Researcher: The target is the ribosomal processing cysteine protease Prp from Oscillospiraceae: MIKARFCRQNGQVVQFRCSGHAGYADRGQDIVCAAVTSAVQMTANALTECAHLPAVVTATEGEIAIEYTGGGKTAQILFDSLHLQLTLLMQDHPKHIQVTDTEV

The starting antibody Fv, numbered sequentially along each chain, is: VH: EVQLVESGGGLVQPGGSLRLSCAASGFTLSNSSIHWVRQAPGKGLEWVAVVLPSEGYTNYADSVKGRFTISADTSKNTAYLQMNSLRAEDTAVYYCSRFKSKRYAGIGYWGQGTLVTVSS VL: DIQMTQSPSSLSASVGDRVTITCRASQDIFNILAWYQQKPGKAPKLLIYVATTLDSGVPSRFSGSRSGTDFTLTISSLQPEDFATYYCQQLRNDSSGYTFGQGTKVEIK

Predicted starting complex, target first:
Amino acid sequence: MIKARFCRQNGQVVQFRCSGHAGYADRGQDIVCAAVTSAVQMTANALTECAHLPAVVTATEGEIAIEYTGGGKTAQILFDSLHLQLTLLMQDHPKHIQVTDTEV
Amino acid sequence: EVQLVESGGGLVQPGGSLRLSCAASGFTLSNSSIHWVRQAPGKGLEWVAVVLPSEGYTNYADSVKGRFTISADTSKNTAYLQMNSLRAEDTAVYYCSRFKSKRYAGIGYWGQGTLVTVSS
Amino acid sequence: DIQMTQSPSSLSASVGDRVTITCRASQDIFNILAWYQQKPGKAPKLLIYVATTLDSGVPSRFSGSRSGTDFTLTISSLQPEDFATYYCQQLRNDSSGYTFGQGTKVEIK
């Protein structure tokens, strides 16, 4: 199961983390993993290469994180877009992805 | 080559005003953030202010809020620090600085610094 | 407000010593912490960003680590050029901005 976590401070997303399954399970998990990876990479590139915001993007085995605390509204629109995309994916694949929100 | 060149430092009396400039080259200011960091003689580093021109975003250290204003003129590729109501404790070398890259949180580019002395 | 408590304020060490400098954040700053080296009369130099990643050209004797809100800079074998003042900086950016630790002066014994 892929776990996507949005961490907020004063209503603003400051950290996104996504961890999940290495891809030898069933084909439904592989498709969801590919969709999540594409959406997360698009968001990271939009933050750093398109909007030129100083977002920290880290990737380790099985986990990707995007952290942004630099202010403004553009990053929040991009995180809201990611949140919507993953929430809709979860509605279609409830056994393969979980989206959660926390306040820090 | 990324370069930041500060100017406008000098001697000023308490209660006075001074405007620092930071001329940027080798990158577009509209695509970056600019920070001011100061260091009093013999003391540590103190972060002062940031401007992110693309977002209309600024932030300030508590010690300077209400007295200092950071701004940018992207057509001149230059950032400014307007310092009002200056105090003796504002005496420092002021650095203009920028993060190393868009993907990292860390200041990788520093100017040479400009000295501001607040003394009667 | 995020406060950075850096320790020690100074230390004396010999060439070849292992040196450890600590910063503690008063709040969670994730991994968004940088380490800097500053020599007298010069602007600071970035050593480490995102808590653990060495900047380009920084010798491998420097390393960074994180345990919760505790961050550590380690110099595994101190060299003559490493005598300097070291600063941490949190880059989470709260209402007080991007605050530095107080600094650690590393002196030759």

Modeller: All structures and binding outcomes here are computed predictions, not measurements.

Researcher: Do heavy-chain N31S, L52D and K102L together bring a gain in affinity?

Modeller: No, predicted affinity falls sharply. In the parent sequence, heavy-chain N31 and K102 both rest against target H52, while L52 grazes target L53, Y68 and G71. The mutant has no reliable placement on the target, and this comparison cannot separate the three mutations.

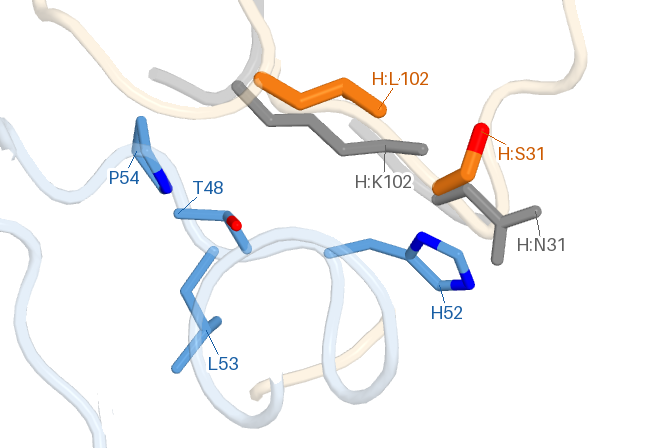
Heavy-chain K102L and N31S are overlaid on the parent pose, with old side chains gray, new ones orange and target T48, H52, L53 and P54 blue. Only one of the repeated predictions is pictured each time, with dashes for its possible hydrogen bonds; the text goes by what most predictions agree on, which may be fewer bonds.

Researcher: Do light-chain I32H and V50F make this a weaker binder?

Modeller: Yes, much weaker in the prediction, with no dependable pose. Light-chain I32 lies against target E67 and T69, and V50 brushes target V56. Two rings may fit poorly where these branched side chains sit.

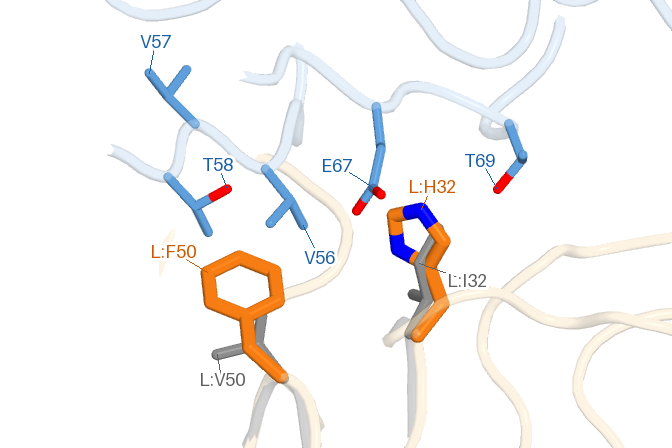
Light-chain I32H and V50F are overlaid on the parent pose beside target V56, V57, T58, E67 and T69.

Researcher: Is binding preserved, improved or reduced following heavy-chain G56D and F99Y with light-chain L91A?

Modeller: Predicted binding is improved, though the contacts do not explain why. Heavy-chain position 56 has no steady contact either way, Y99 loses the phenylalanine's packing against target P54, and light-chain position 91 still only grazes target T69. Heavy-chain K102 also loses its hydrogen bond to target H52. All three mutations enter the parent sequence.

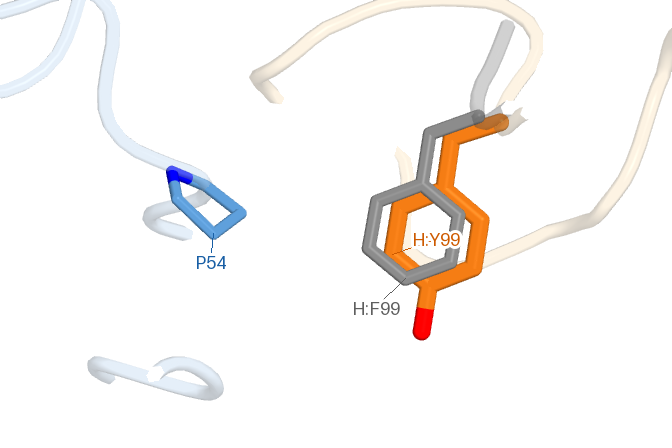
Heavy-chain F99Y is shown beside target P54.

Researcher: Compared with the parent sequence, does the heavy-chain E55S and K102S mutant bind better?

Modeller: No, modelled binding declines steeply and the pose becomes uncertain. Heavy-chain E55 hydrogen-bonds to target T74 and the backbone of K73 and T74, while K102 lies along target T48 and H52. Serine may be too short at either site.

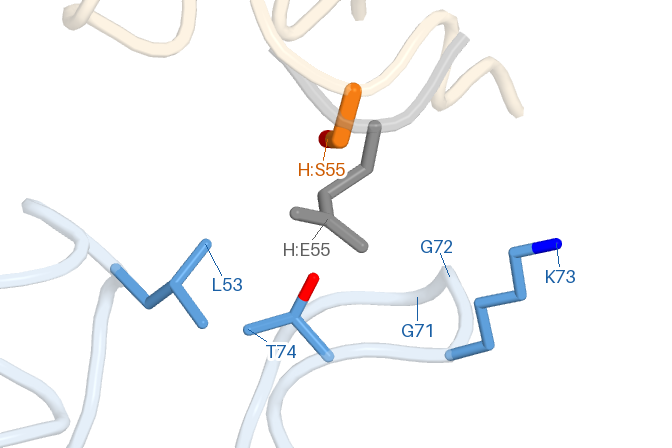
Heavy-chain E55S is overlaid on the parent pose near target L53, G72, K73 and T74.

Researcher: Does heavy-chain L52F with light-chain I32K raise affinity?

Modeller: No, it greatly reduces predicted affinity, leaving no trustworthy pose. Heavy-chain L52 skims target L53, P54, Y68 and G71, where a ring might be crowded. At light-chain 32, lysine could in principle pair with target E67, but may sacrifice isoleucine's packing there.

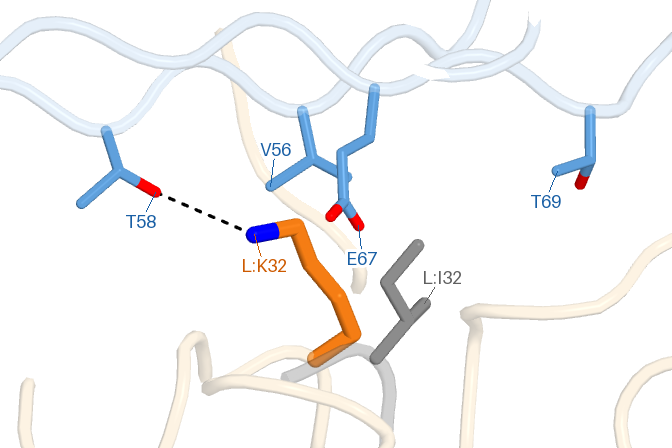
Light-chain I32K is shown with target V56, T58, E67 and T69.

Researcher: Does heavy-chain N31G with light-chain F30Y and N93H weaken binding?

Modeller: Yes, binding is expected to be far weaker. In the parent, heavy-chain N31 touches target H52, light-chain F30 covers target V14, Q15 and E67, and light-chain N93 hydrogen-bonds to the backbone of target T69. The mutant cannot be placed reliably, so which change matters is unclear.

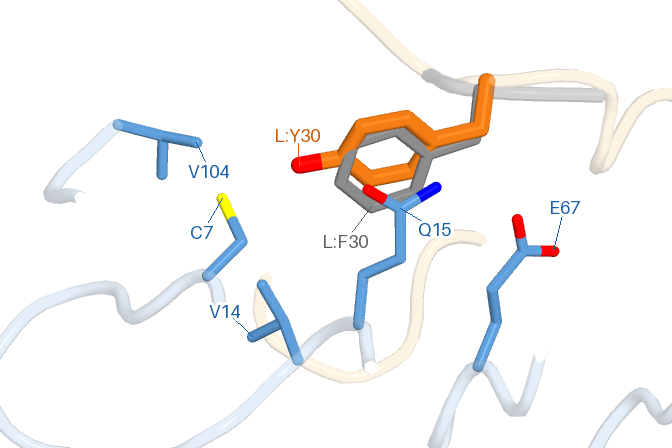
Light-chain F30Y is overlaid on the parent pose near target C7, V14, Q15, E67 and V104.

Researcher: Following heavy-chain D56G and K102L, is binding preserved, improved or reduced?

Modeller: Improved, according to the prediction. Heavy-chain L102 keeps lysine's packing against target T48 and H52 and its backbone hydrogen bond with target A55. It also reaches target L53 and P54, nonpolar residues that plausibly suit leucine. Neighbouring heavy-chain R103 gains packing and a hydrogen bond to the backbone at target A44, while the restored G56 makes no steady contact. Both mutations carry forward.

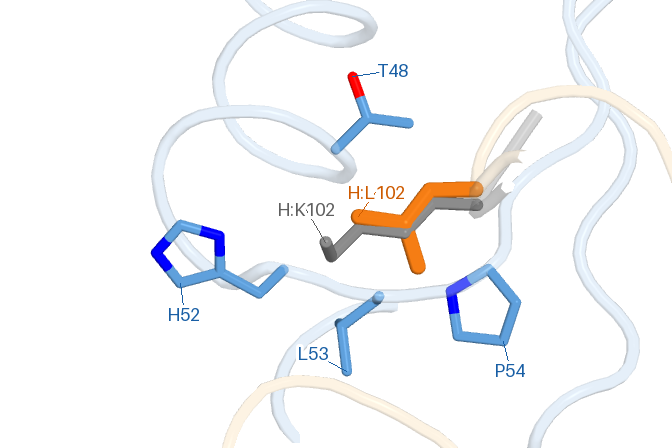
Heavy-chain K102L is shown with target T48, H52, L53 and P54.

Researcher: Does the mutant with heavy-chain N31S and L52D and light-chain R92G improve on the parent sequence?

Modeller: No, computed binding declines sharply, without a settled pose. Heavy-chain L52 now packs against target L53 and P54 in the parent, an unlikely home for a charge. Glycine also cannot supply a side-chain hydrogen bond in place of light-chain R92's to target Q9, and heavy-chain N31S alters a contact with target H52.

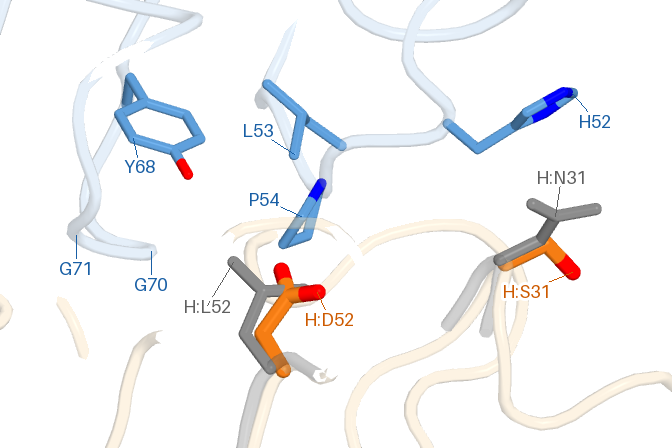
Heavy-chain L52D and N31S are overlaid on the parent pose near target H52, L53, P54 and Y68.

Researcher: Are heavy-chain N31T and L52S with light-chain N93R a gain-of-affinity combination?

Modeller: No, predicted affinity is much lower and the placement is uncertain. Serine offers target L53 and P54 less nonpolar surface than leucine, and arginine may not reproduce asparagine's bond to the target T69 backbone. The change beside target H52 could also contribute.

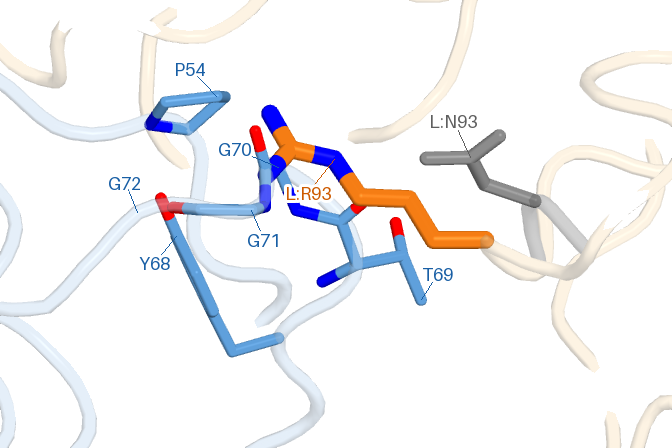
Light-chain N93R is overlaid on the parent pose beside target P54 and Y68 through G72.

Researcher: Do heavy-chain Y57I and light-chain Y98W make a weaker binder?

Modeller: Yes, far weaker as modelled, with no clear pose. Heavy-chain Y57 lies against target G71, and light-chain Y98 hydrogen-bonds to the target T69 backbone. This glycine-rich loop may suit tyrosine's flat ring and hydroxyl, though neither mutation is isolated.

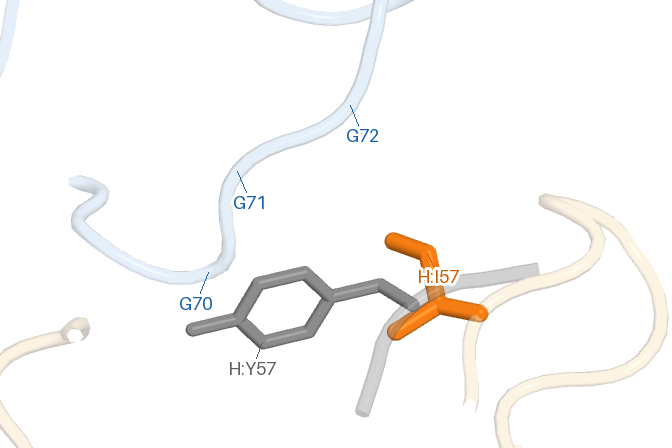
Heavy-chain Y57I is shown with target G70, G71 and G72.

Researcher: Is binding preserved, improved or reduced by heavy-chain L102K alone?

Modeller: Predicted binding is greatly reduced. Lysine retains contact with target H52 and the backbone bond with target A55, but loses packing against target T48, L53 and P54. This single change supports leucine as a source of the earlier gain, probably through better coverage of that patch.

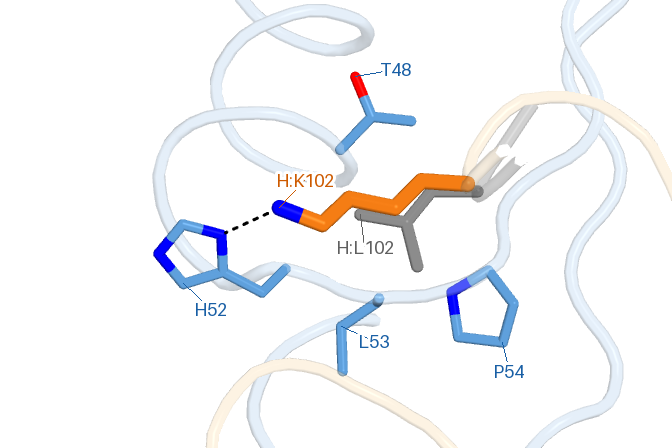
Heavy-chain L102K is shown with target T48, H52, L53 and P54.

Researcher: Against the parent sequence, does light-chain V50I improve binding?

Modeller: No, predicted binding is about on a par. Isoleucine keeps valine's contact with target V56 and extends to target T58, but the extra packing brings no clear benefit. The parent keeps valine.

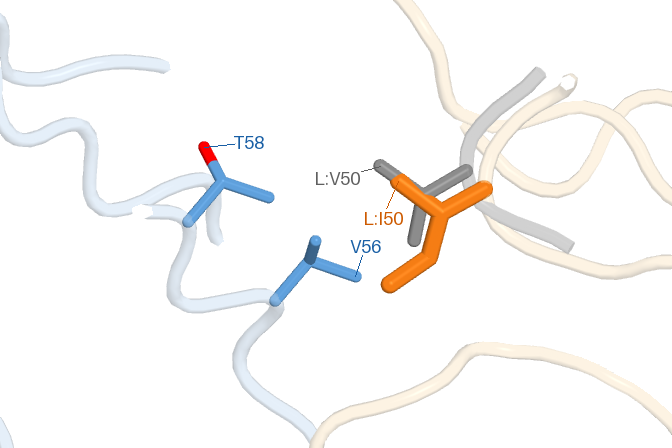
Light-chain V50I is shown beside target V56 and T58.

Researcher: Is heavy-chain L52D alone a gain-of-affinity mutation?

Modeller: No, computed affinity drops steeply and no reliable pose remains. Aspartate would put a charge where leucine meets target L53 and P54, probably shedding water without a compensating partner. This could account for both earlier mutants containing L52D, including the one that also carries K102L, although their other mutations may contribute.

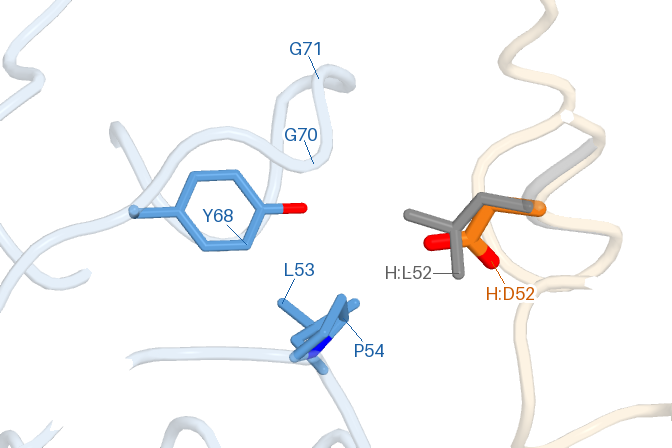
Heavy-chain L52D is overlaid on the parent pose near target L53, P54, Y68, G70 and G71.

Researcher: Do heavy-chain S54T and Y57L with light-chain I32W weaken the binder?

Modeller: Yes, it is predicted to be much weaker, and its pose is unresolved. Heavy-chain S54 only brushes target L53, whereas Y57L removes the ring against target G71. Tryptophan may also be too bulky where light-chain I32 meets target E67 and T69.

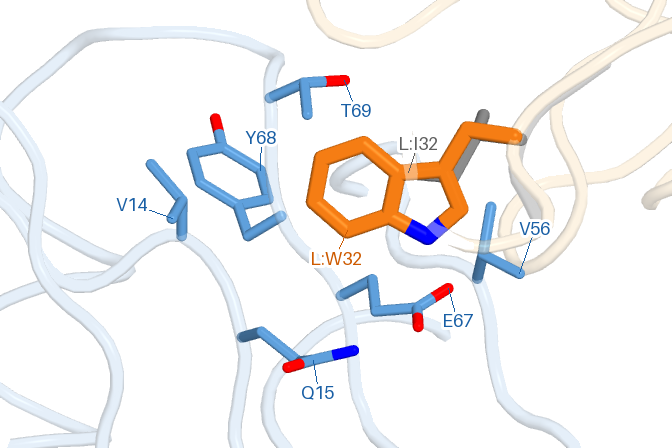
Light-chain I32W is overlaid on the parent pose near target V14, Q15, V56, E67 and T69.

Researcher: Is binding preserved, improved or reduced following heavy-chain S33V?

Modeller: Modelled binding is improved. Serine has no steady target contact, while valine packs against target P54, apparently extending the nonpolar cover around it. Heavy-chain N31 gains a hydrogen bond to target H52, and heavy-chain S54 bonds to the backbone of target A51 and H52, although heavy-chain L52 loses its packing against target L53. The mutation is kept.

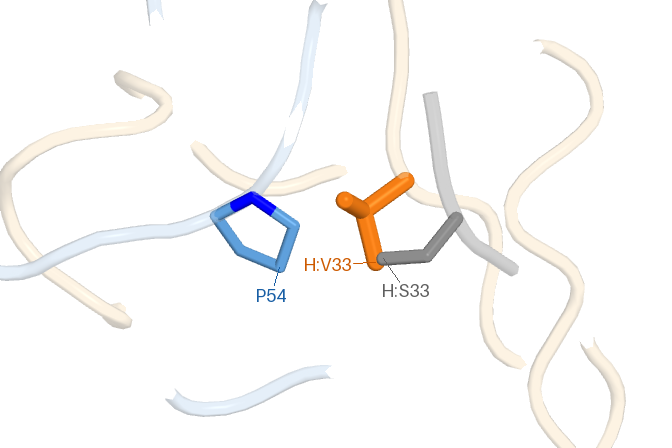
Heavy-chain S33V is shown beside target P54.

Researcher: Which sequence is best overall?

Modeller: The one carrying heavy-chain S33V, F99Y and K102L with light-chain L91A. It has a confidently modelled interface and is predicted to bind far better than the start: VH: EVQLVESGGGLVQPGGSLRLSCAASGFTLSNSVIHWVRQAPGKGLEWVAVVLPSEGYTNYADSVKGRFTISADTSKNTAYLQMNSLRAEDTAVYYCSRYKSLRYAGIGYWGQGTLVTVSS VL: DIQMTQSPSSLSASVGDRVTITCRASQDIFNILAWYQQKPGKAPKLLIYVATTLDSGVPSRFSGSRSGTDFTLTISSLQPEDFATYYCQQARNDSSGYTFGQGTKVEIK

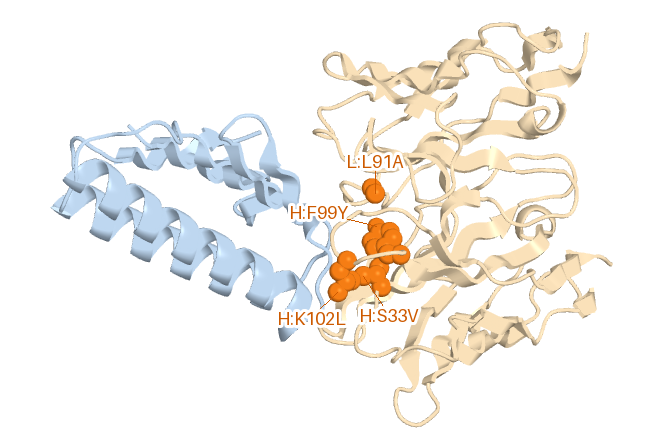
The whole final complex is shown with the target pale blue, the binder pale orange and side chains that differ from the start as orange spheres.

Researcher: What does this target want from a binder?

Modeller: The predictions favor nonpolar packing around target P54. Single mutations support leucine at heavy-chain 52 and 102 and valine at 33. Heavy-chain Y99 also meets that proline in the final model, though its own contribution is not isolated.

Around this patch, the favored design uses hydrogen-bonding side chains. Heavy-chain N31, S54 and E55 engage target A51, H52, K73 and T74, while heavy-chain R103 holds the target helix at A44, N45 and T48. Light-chain R92 reaches target Q9, and light-chain N93 and Y98 bond to the target T69 backbone. Aromatic heavy-chain Y57 and light-chain F30, with branched light-chain I32, add packing. These preferences are less certain, resting on contacts and combined mutations. Light-chain 50 accepts valine or isoleucine.

The predictions argue against aspartate at heavy-chain 52 and lysine at 102. More tentatively, they disfavor shortening heavy-chain E55, removing the ring at heavy-chain 57, or placing bulky or charged side chains at light-chain 32.